The target was a transcriptional regulator from Candidatus Cloacimonadota, or possibly one domain of it: MPRIWRKRQERYRLEGQRCKSCGKPIFPKRLVCPYCGGRELEDELMPDTGKIITYTTVYVGPKFMLLETPYIIAVVELENGVRITTQLVDVAPEEVAIGKKVNIVFRKLQEEGKTGVIAYGYKAQLV

The starting design was a 90-residue minibinder: GPWQVVAAEFHSANRTIPVRGRVKNDASPEVRGERLIRMHARQLRDAGAFDDEAMSEAVRAHFFVVLTMVFGLSDRTAERIVEKVMREQQ

Predicted complex (target, then binder):
């Protein structure tokens, strides 16, 4: 599930957790470990690099869509094994392949979404 | 008519699955979004996409992004719709 960061301006980092019972990293933050049910979770920053596991290219969308086509949504596996979903930006579809290395970047979402809420979200770029 | 074609390709390590759907501007964004991802989900199921957990994860994530970013639905509404549609494919 995509994560939208609101009101974070000083540091653009993936703030997650690690379960103290099973030791696995967790993103986004939760109340209960999704792997073992443990409730003792400590804060941990996620890596900002990873690789493309899967991706979807949308070529044709309805006129009322807010994203310009073609756009690319990817599942990225971070270096610690955590998987996130985000848009790949600054890339043509033919440049994308499973296994390619990416880094996470943060972008202001206002112009892309026109939501009326000032929001920051993470996206990914090919390295 | 007022139909708009929506076309996408879902990529995994082993294959690419094309999907196509039609959206008519005759209902709420919630109803239109659900109809679209349901059409895509059926095509993906028929292609065997959900036998692969990584592909299933990618599909759920893509549907969520489409519902929130394209159709403007709240996160809560989008999550509920994605869960509903994906459950229908089991």
């Amino acid at each position: 599930m995509p994560r939208i960061w609101r009101k974070r301006q000083e540091r653009y980092r993936l703030e997650g957790q690690r379960c103290k019972s099973c030791g696995k990293p967790i993103f986004p933050k939760r109340l209960v470990c999704p792997y073992c049910g443990g409730r003792e979770l400590e804060d941990e920053l996620m890596p900002d690099t990873g690789k493309i596991i899967t991706y979807t290219t949308v070529y044709v969308g309805p006129k009322f869509m807010l994203l310009e086509t073609p756009y690319i949504i990817a599942v990225v596996e971070l270096e610690n094994g955590v998987r996130i979903t985000t848009q790949l930006v600054d890339v043509a579809p033919e440049e994308v392949a499973i296994g390619k290395k990416v880094n996470i970047v943060f972008r202001k979402l206002q112009e892309e979404g026109k939501t009326g809420v000032i929001a920051y979200g993470y996206k990914a770029q090919l390295v | 008519g007022p139909w708009q074609v929506v076309a996408a390709e879902f990529h995994s390590a082993n294959r690419t699955i094309p999907v196509r759907g039609r959206v008519k501007n005759d209902a709420s964004p919630e109803v239109r979004g659900e109809r679209l991802i349901r059409m895509h989900a059926r095509q993906l199921r028929d292609a065997g996409a959900f036998d692969d957990e990584a592909m299933s994860e990618a599909v759920r994530a893509h549907f969520f992004v489409v519902l929130t970013m394209v159709f403007g639905l709240s996160d809560r509404t989008a999550e509920r719709i994605v869960e509903k549609v994906m459950r229908e494919q089991q």

The site centred on a target β-strand running from Ile53 to Gly61. The binder's first strand paired with it through backbone hydrogen bonds, from Ala7 to target Tyr59 and Val60, from Glu9 to target Thr57, and from His11 to target Tyr55. The binder's second helix lay against target Thr54, Thr56, Ile73 and Thr85, and its Glu57 formed a salt bridge with target Arg83.

All structures, and all gains, losses and neutral effects, were computed rather than measured. Each trial was made on the best design so far, the incumbent, and compared with it.

In trial 1, Q4E with A13L was predicted to leave the binder holding the target far less tightly. Binder Gln4 had rested against target Pro62 and Lys63 and hydrogen-bonded to the latter's backbone, while Ala13, in a loop, had only grazed target Ile98. Glutamate lacks glutamine's hydrogen-bond donor and leucine needs more room, but the variant could not be placed reliably, so the cause stayed open.

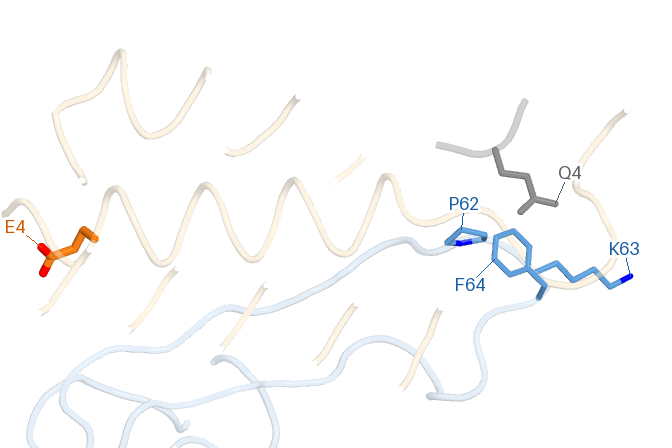
Q4E overlaid on the incumbent's pose near target Pro62, Lys63 and Phe64, with the old side chain gray, the new one orange and target residues blue. Each close-up shows one of several predicted models, with close polar atoms joined by dashes; the description keeps to bonds found in a majority of the models.

Trial 2 examined F10W, and modelled binding was essentially unaffected. The larger ring sat on target Thr56 as phenylalanine had, suggesting room for either aromatic. As the binder shifted, its Val70 reached target Val60, while its Glu9 and Phe71 lost their packing with target Tyr59 and Phe64. The change was not kept.

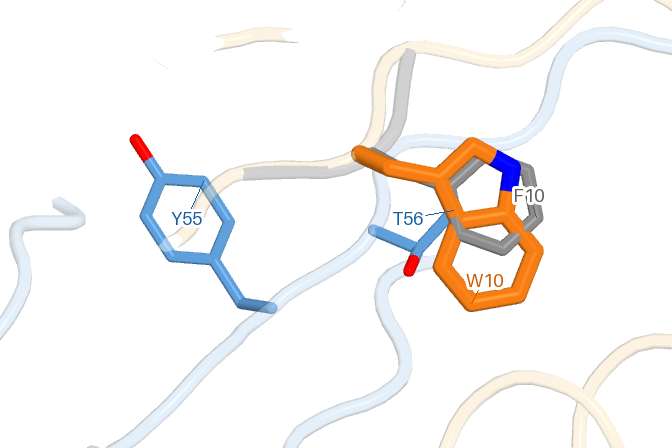
F10W beside target Tyr55 and Thr56.

In trial 3, the H11F change greatly decreased the binder's predicted affinity. Binder His11 had both paired with target Tyr55 and packed against it, and no dependable complex emerged with phenylalanine. A ring without polar atoms may have suited this spot poorly.

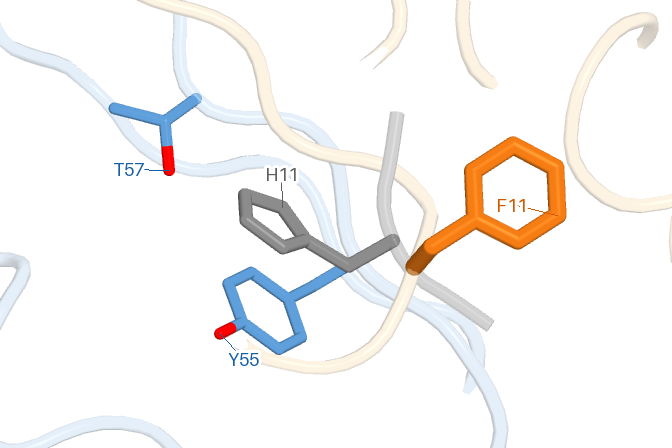
H11F overlaid on the incumbent's pose, with target Tyr55 and Thr57.

In trial 4, A8V with A54K was expected to leave binding about as tight as before. Binder Val8 kept alanine's contact with target Val58. On the second helix, Ala54 had skimmed target Thr54, and lysine there brought a positive charge close to target Arg83. The binder shifted, gaining packing with target Val75 but losing contacts from its His62 and Phe71. Gains and losses may have cancelled, and neither change was retained.

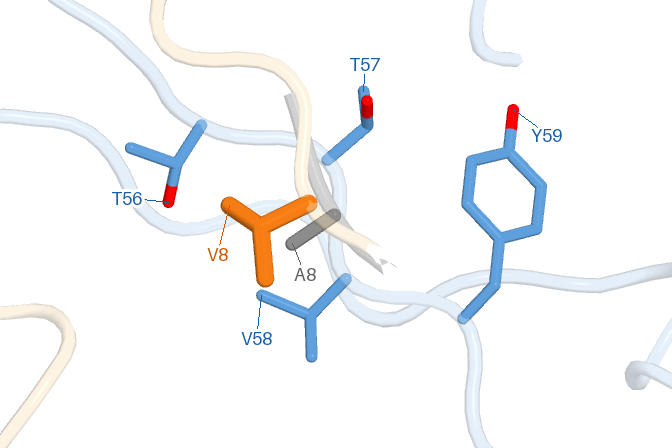
A8V against target Thr56, Thr57, Val58 and Tyr59.

Trial 5 examined A7L with H11I, and computed binding was sharply diminished. Both binder positions had supplied backbone bonds to the target strand, and the variant found no convincing placement. Larger hydrophobic side chains might have disturbed the pairing, though neither change was tested alone.

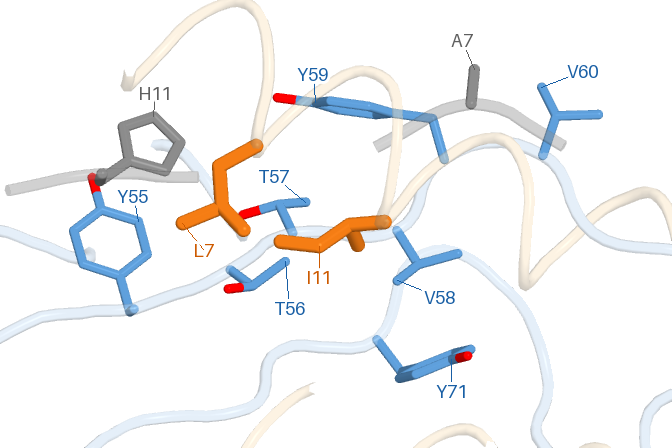
A7L and H11I overlaid on the incumbent's pose, along target Tyr55 to Val60.

In trial 6, H11F with A13V greatly decreased predicted affinity. The binder's position became uncertain, as with H11F alone. The phenylalanine could therefore account for the loss, and a larger loop residue near target Ile98 offered no rescue.

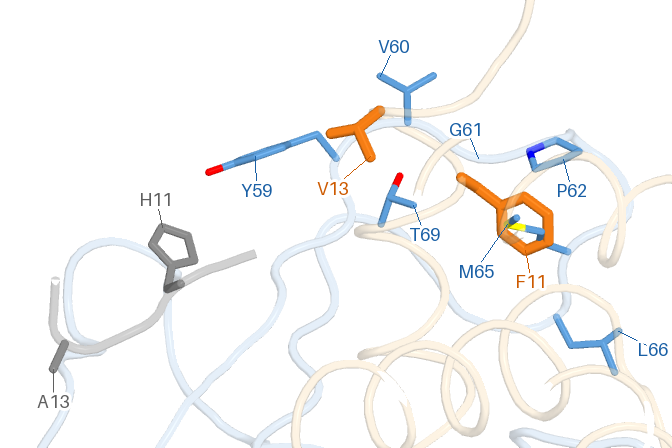
H11F and A13V overlaid on the incumbent's pose, with target residues including Tyr59, Val60, Pro62 and Leu66.

In trial 7, E9Y was predicted to leave the binder far more loosely bound. Besides pairing with target Thr57, binder Glu9 had hydrogen-bonded to target Tyr59 and lain against it. The variant gave no trustworthy arrangement, perhaps because a bulky, rigid ring fitted badly beside the target's tyrosine.

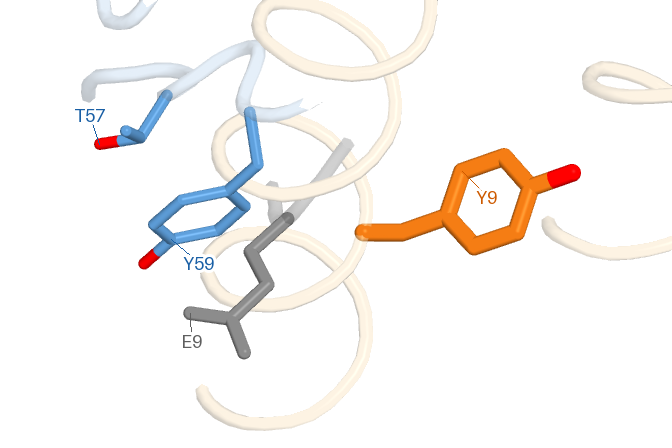
E9Y overlaid on the incumbent's pose, with target Thr57 and Tyr59.

Trial 8 examined A8Y with H11V, and modelled binding was diminished. The original residues had touched target Val58 and Tyr55 respectively, but the new contacts could not be established. Tyrosine may have been too large for alanine's place, although the pair did not separate the two effects.

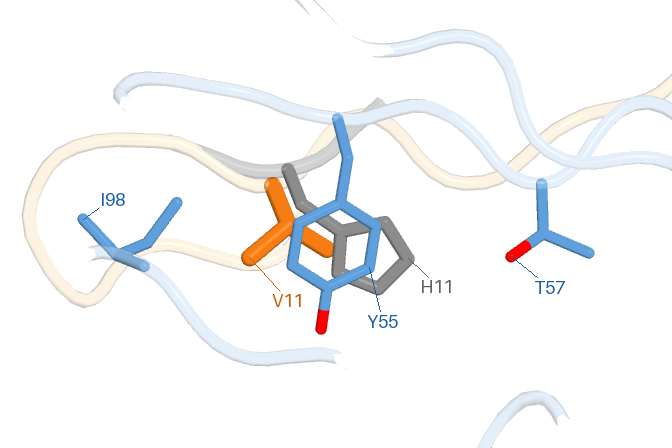
H11V with target Tyr55, Thr57 and Ile98.

In trial 9, the A8N change decreased predicted affinity. Binder Asn8 still met target Val58, and the surrounding contacts shifted just as they had with the neutral F10W. The likelier cost was therefore the polar amide itself, set against a hydrophobic side chain that cannot hydrogen-bond to it.

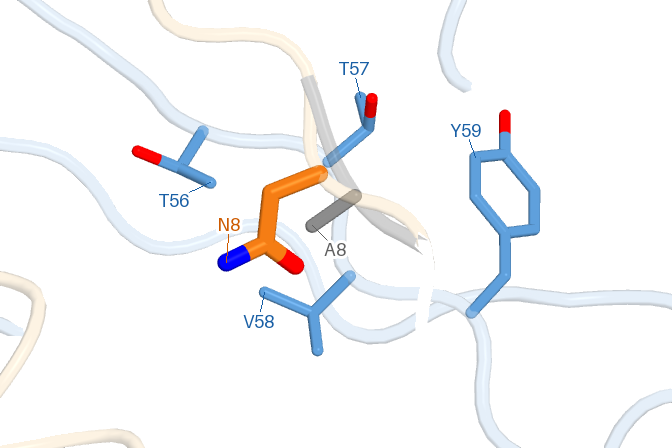
A8N against target Thr56, Thr57, Val58 and Tyr59.

In trial 10, H11R was predicted to leave the binder holding the target more tightly. Arginine preserved both the backbone bond and the packing with target Tyr55. The binder moved so that its Val70 met target Val60, while its Glu9, Ala58 and His62 lost packing contacts. A long, flexible side chain may have settled better against the tyrosine ring, though the contacts did not clearly explain the gain. This variant became the incumbent.

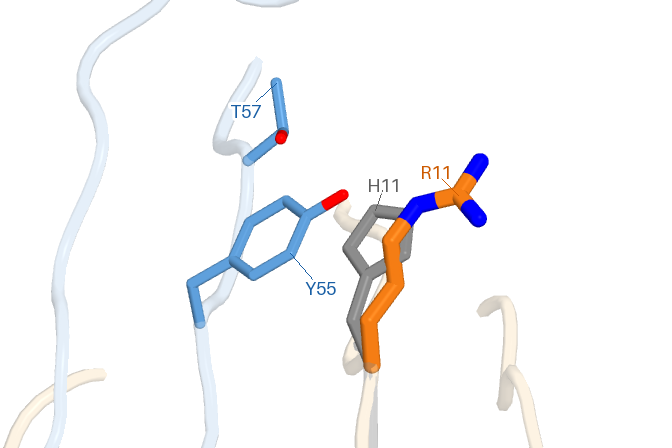
H11R beside target Tyr55 and Thr57.

Trial 11 examined S12Y with A61S, and computed binding was greatly diminished. Binder Ser12 had only brushed target Ile53, Thr54 and Ile98, whereas tyrosine pressed against Thr54. On the binder's helix, Ser61 kept alanine's contact with target Thr85. These contacts did not explain the drop, although crowding by the ring or burial of the serine hydroxyl was possible.

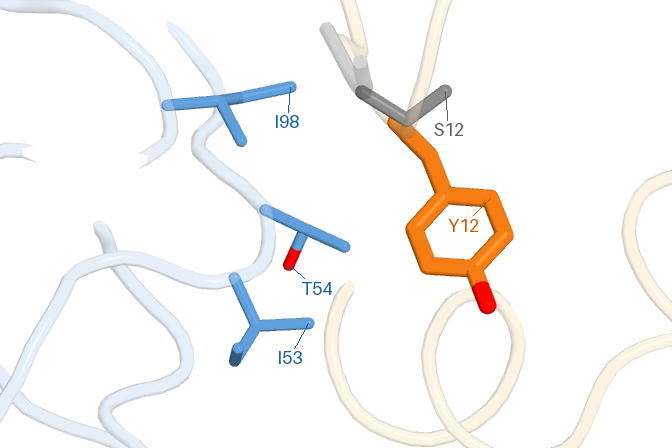
S12Y among target Ile53, Thr54 and Ile98.

In trial 12, V5T with A7T increased the binder's predicted affinity. Both positions kept their backbone bonds, to target Gly61 and Tyr59 respectively, and position 5 lost its packing against that glycine. With no new contact to credit, one possibility was that threonine, which is β-branched and favors strands, steadied the binder's edge while keeping it polar. Both changes were carried forward.

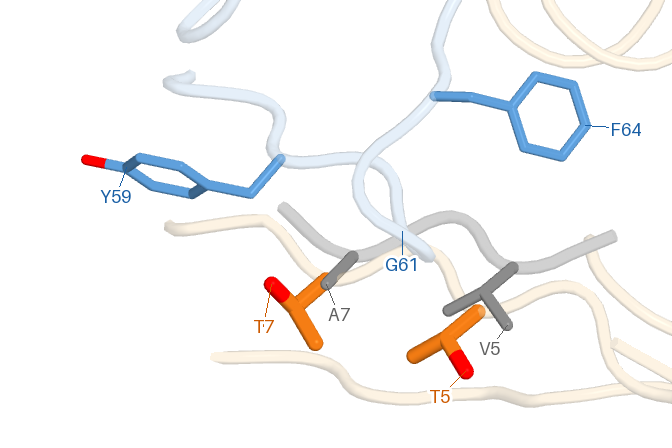
V5T and A7T with target Tyr59, Gly61 and Phe64.

In trial 13, R11K was expected to leave the binder bound about as tightly. Lysine made the same backbone bond and packing with target Tyr55, suggesting that arginine's guanidinium group was not specifically needed. The incumbent kept Arg11.

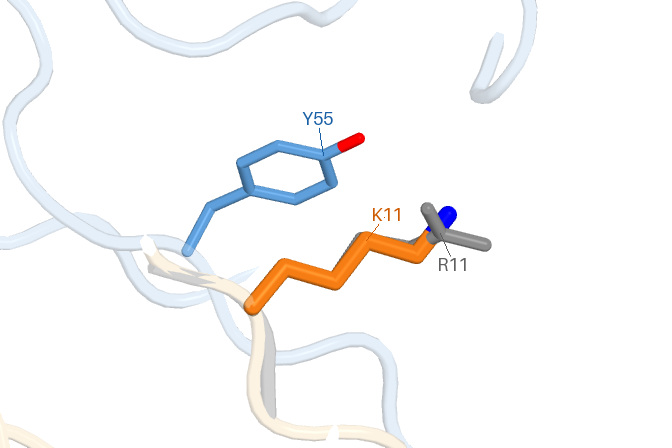
R11K beside target Tyr55.

Trial 14 examined E9I with R11V, and modelled binding was enhanced. Binder Ile9 maintained the backbone bond to target Thr57. Binder Val11 held both interactions with target Tyr55 and also reached target Ile98, while binder Val6 gained contact with target Val60. Two more β-branched residues plausibly favored the paired strand while adding hydrophobic packing, and both entered the incumbent. Position 11 evidently did not require a charge. The result also cast suspicion on A8Y in trial 8, although the surrounding sequence had differed.

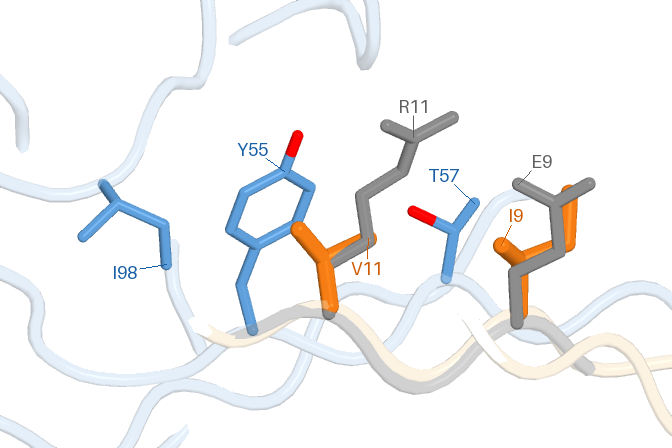
E9I and R11V with target Tyr55, Thr57 and Ile98.

In trial 15, F10R with V70I greatly decreased predicted affinity. Binder Phe10 had covered target Thr56 and binder Val70 had touched target Val60, but the variant had no reliable placement. Putting a charge where an aromatic ring had packed was a plausible cause, though the larger helix residue could have contributed.

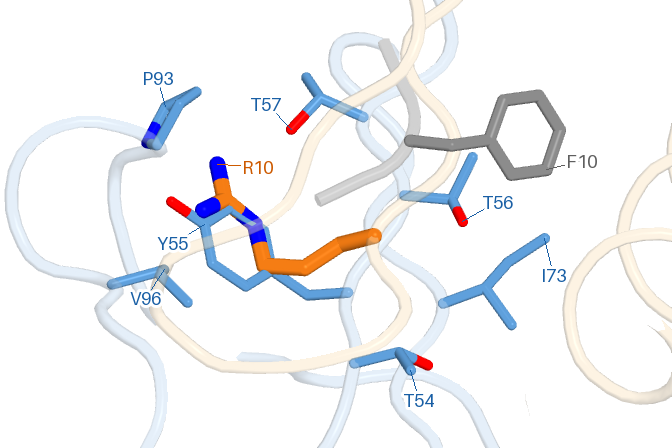
F10R overlaid on the incumbent's pose, with target residues including Thr54, Thr56 and Ile73.

In trial 16, I9L with A13L was predicted to leave binding far weaker. Binder Ile9 had paired with target Thr57, and Ala13 had lain at the fringe of target Ile53 and Ile98. No credible complex remained to inspect. Lost β-branching might have mattered, as might the loop leucine shared with trial 1.

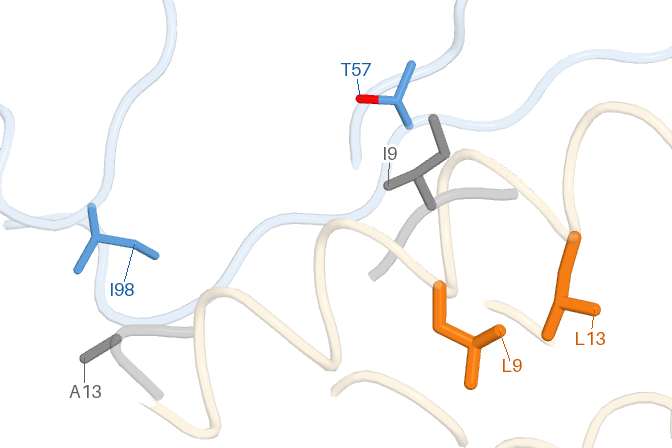
I9L and A13L overlaid on the incumbent's pose, with target Thr57 and Ile98.

Trial 17 examined V11K with S12R, and computed binding was sharply diminished. The changes removed the valine that had touched target Tyr55 and Ile98 and enlarged its neighbor, leaving the binder's placement unresolved. Since lysine had been tolerated in trial 13, binder Arg12 was the stronger suspect, echoing the bulky substitution in trial 11.

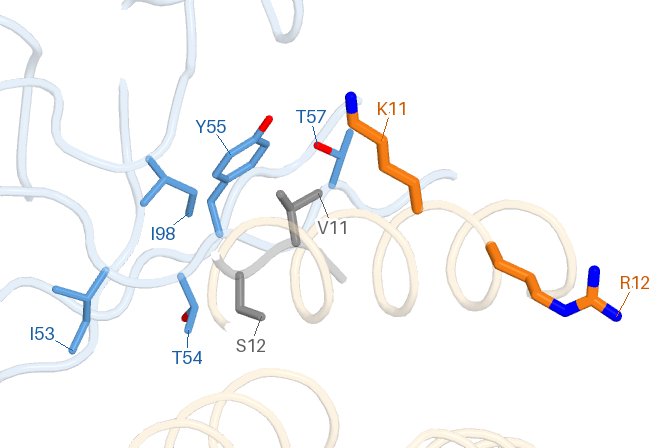
V11K and S12R overlaid on the incumbent's pose, with target Ile53, Thr54, Tyr55, Thr57 and Ile98.

In trial 18, the F10P change greatly decreased predicted affinity. It removed the ring that had rested on target Thr56, and no well-defined complex resulted. Proline also lacks a backbone NH and fits regular strands poorly, so it probably distorted the pairing segment.

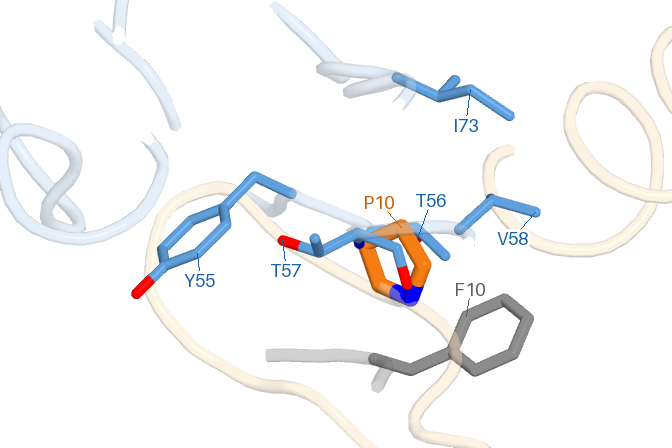
F10P overlaid on the incumbent's pose, with target Tyr55 to Val58 and Ile73.

In trial 19, V6L with A13S was predicted to leave the binder less tightly bound. Binder Leu6 reached target Val58 as well as Val60, while Ser13 stayed marginally in touch with target Ile98 but not Ile53. On the binder's helix, Ala61 gained contact with target Thr85 and Ala54 lost contact with target Ile53. The extra packing at position 6 brought no net benefit, and the contacts did not single out either change.

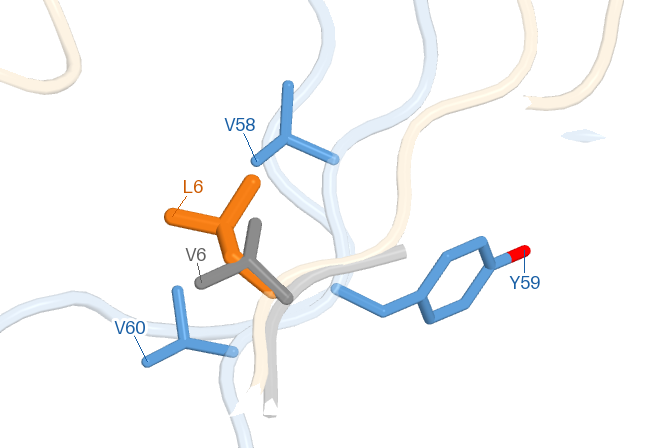
V6L with target Val58, Tyr59 and Val60.

The best design was the incumbent from trial 14, predicted to bind far better than the start. It carried V5T, A7T, E9I and H11V: GPWQTVTAIFVSANRTIPVRGRVKNDASPEVRGERLIRMHARQLRDAGAFDDEAMSEAVRAHFFVVLTMVFGLSDRTAERIVEKVMREQQ

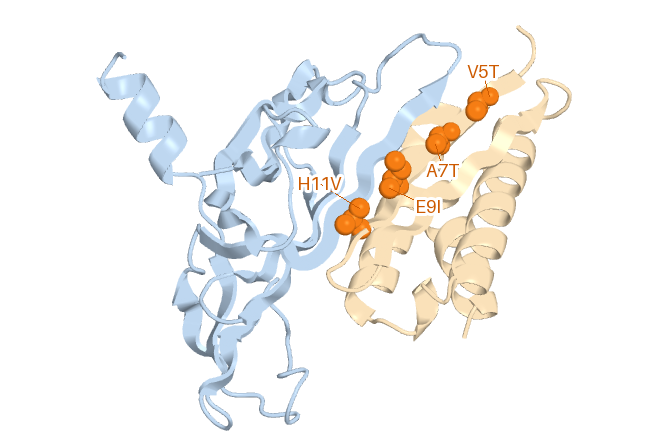
The final complex, with the target pale blue, the binder pale orange and side chains that differ from the start as orange spheres.

Overall, the predictions favored a binder strand whose positions 5, 7, 9 and 11 made backbone bonds to target Gly61, Tyr59, Thr57 and Tyr55. The best combination was β-branched throughout, with threonine at 5 and 7, isoleucine at 9, and a valine at 11 that packed against target Tyr55 and Ile98. These residues arrived in pairs, so their individual shares remained unknown.

Between them, the predictions favored valine at 6 against target Val60, a small nonpolar residue at 8 against target Val58, and an aromatic at 10 over target Thr56. The binder's second helix completed the interface, with Ala54 on target Ile53, His62 on target Val58, Val65 on target Tyr71 and Ile73, Met69 on target Leu67 and Val70 on target Val60.

The predictions disfavored asparagine at binder position 8, tyrosine at 9, proline at 10 and phenylalanine at 11. On the weaker evidence of paired changes, they also argued against a large ring at 8, a charge at 10, and anything bigger than serine at 12 or alanine at 13.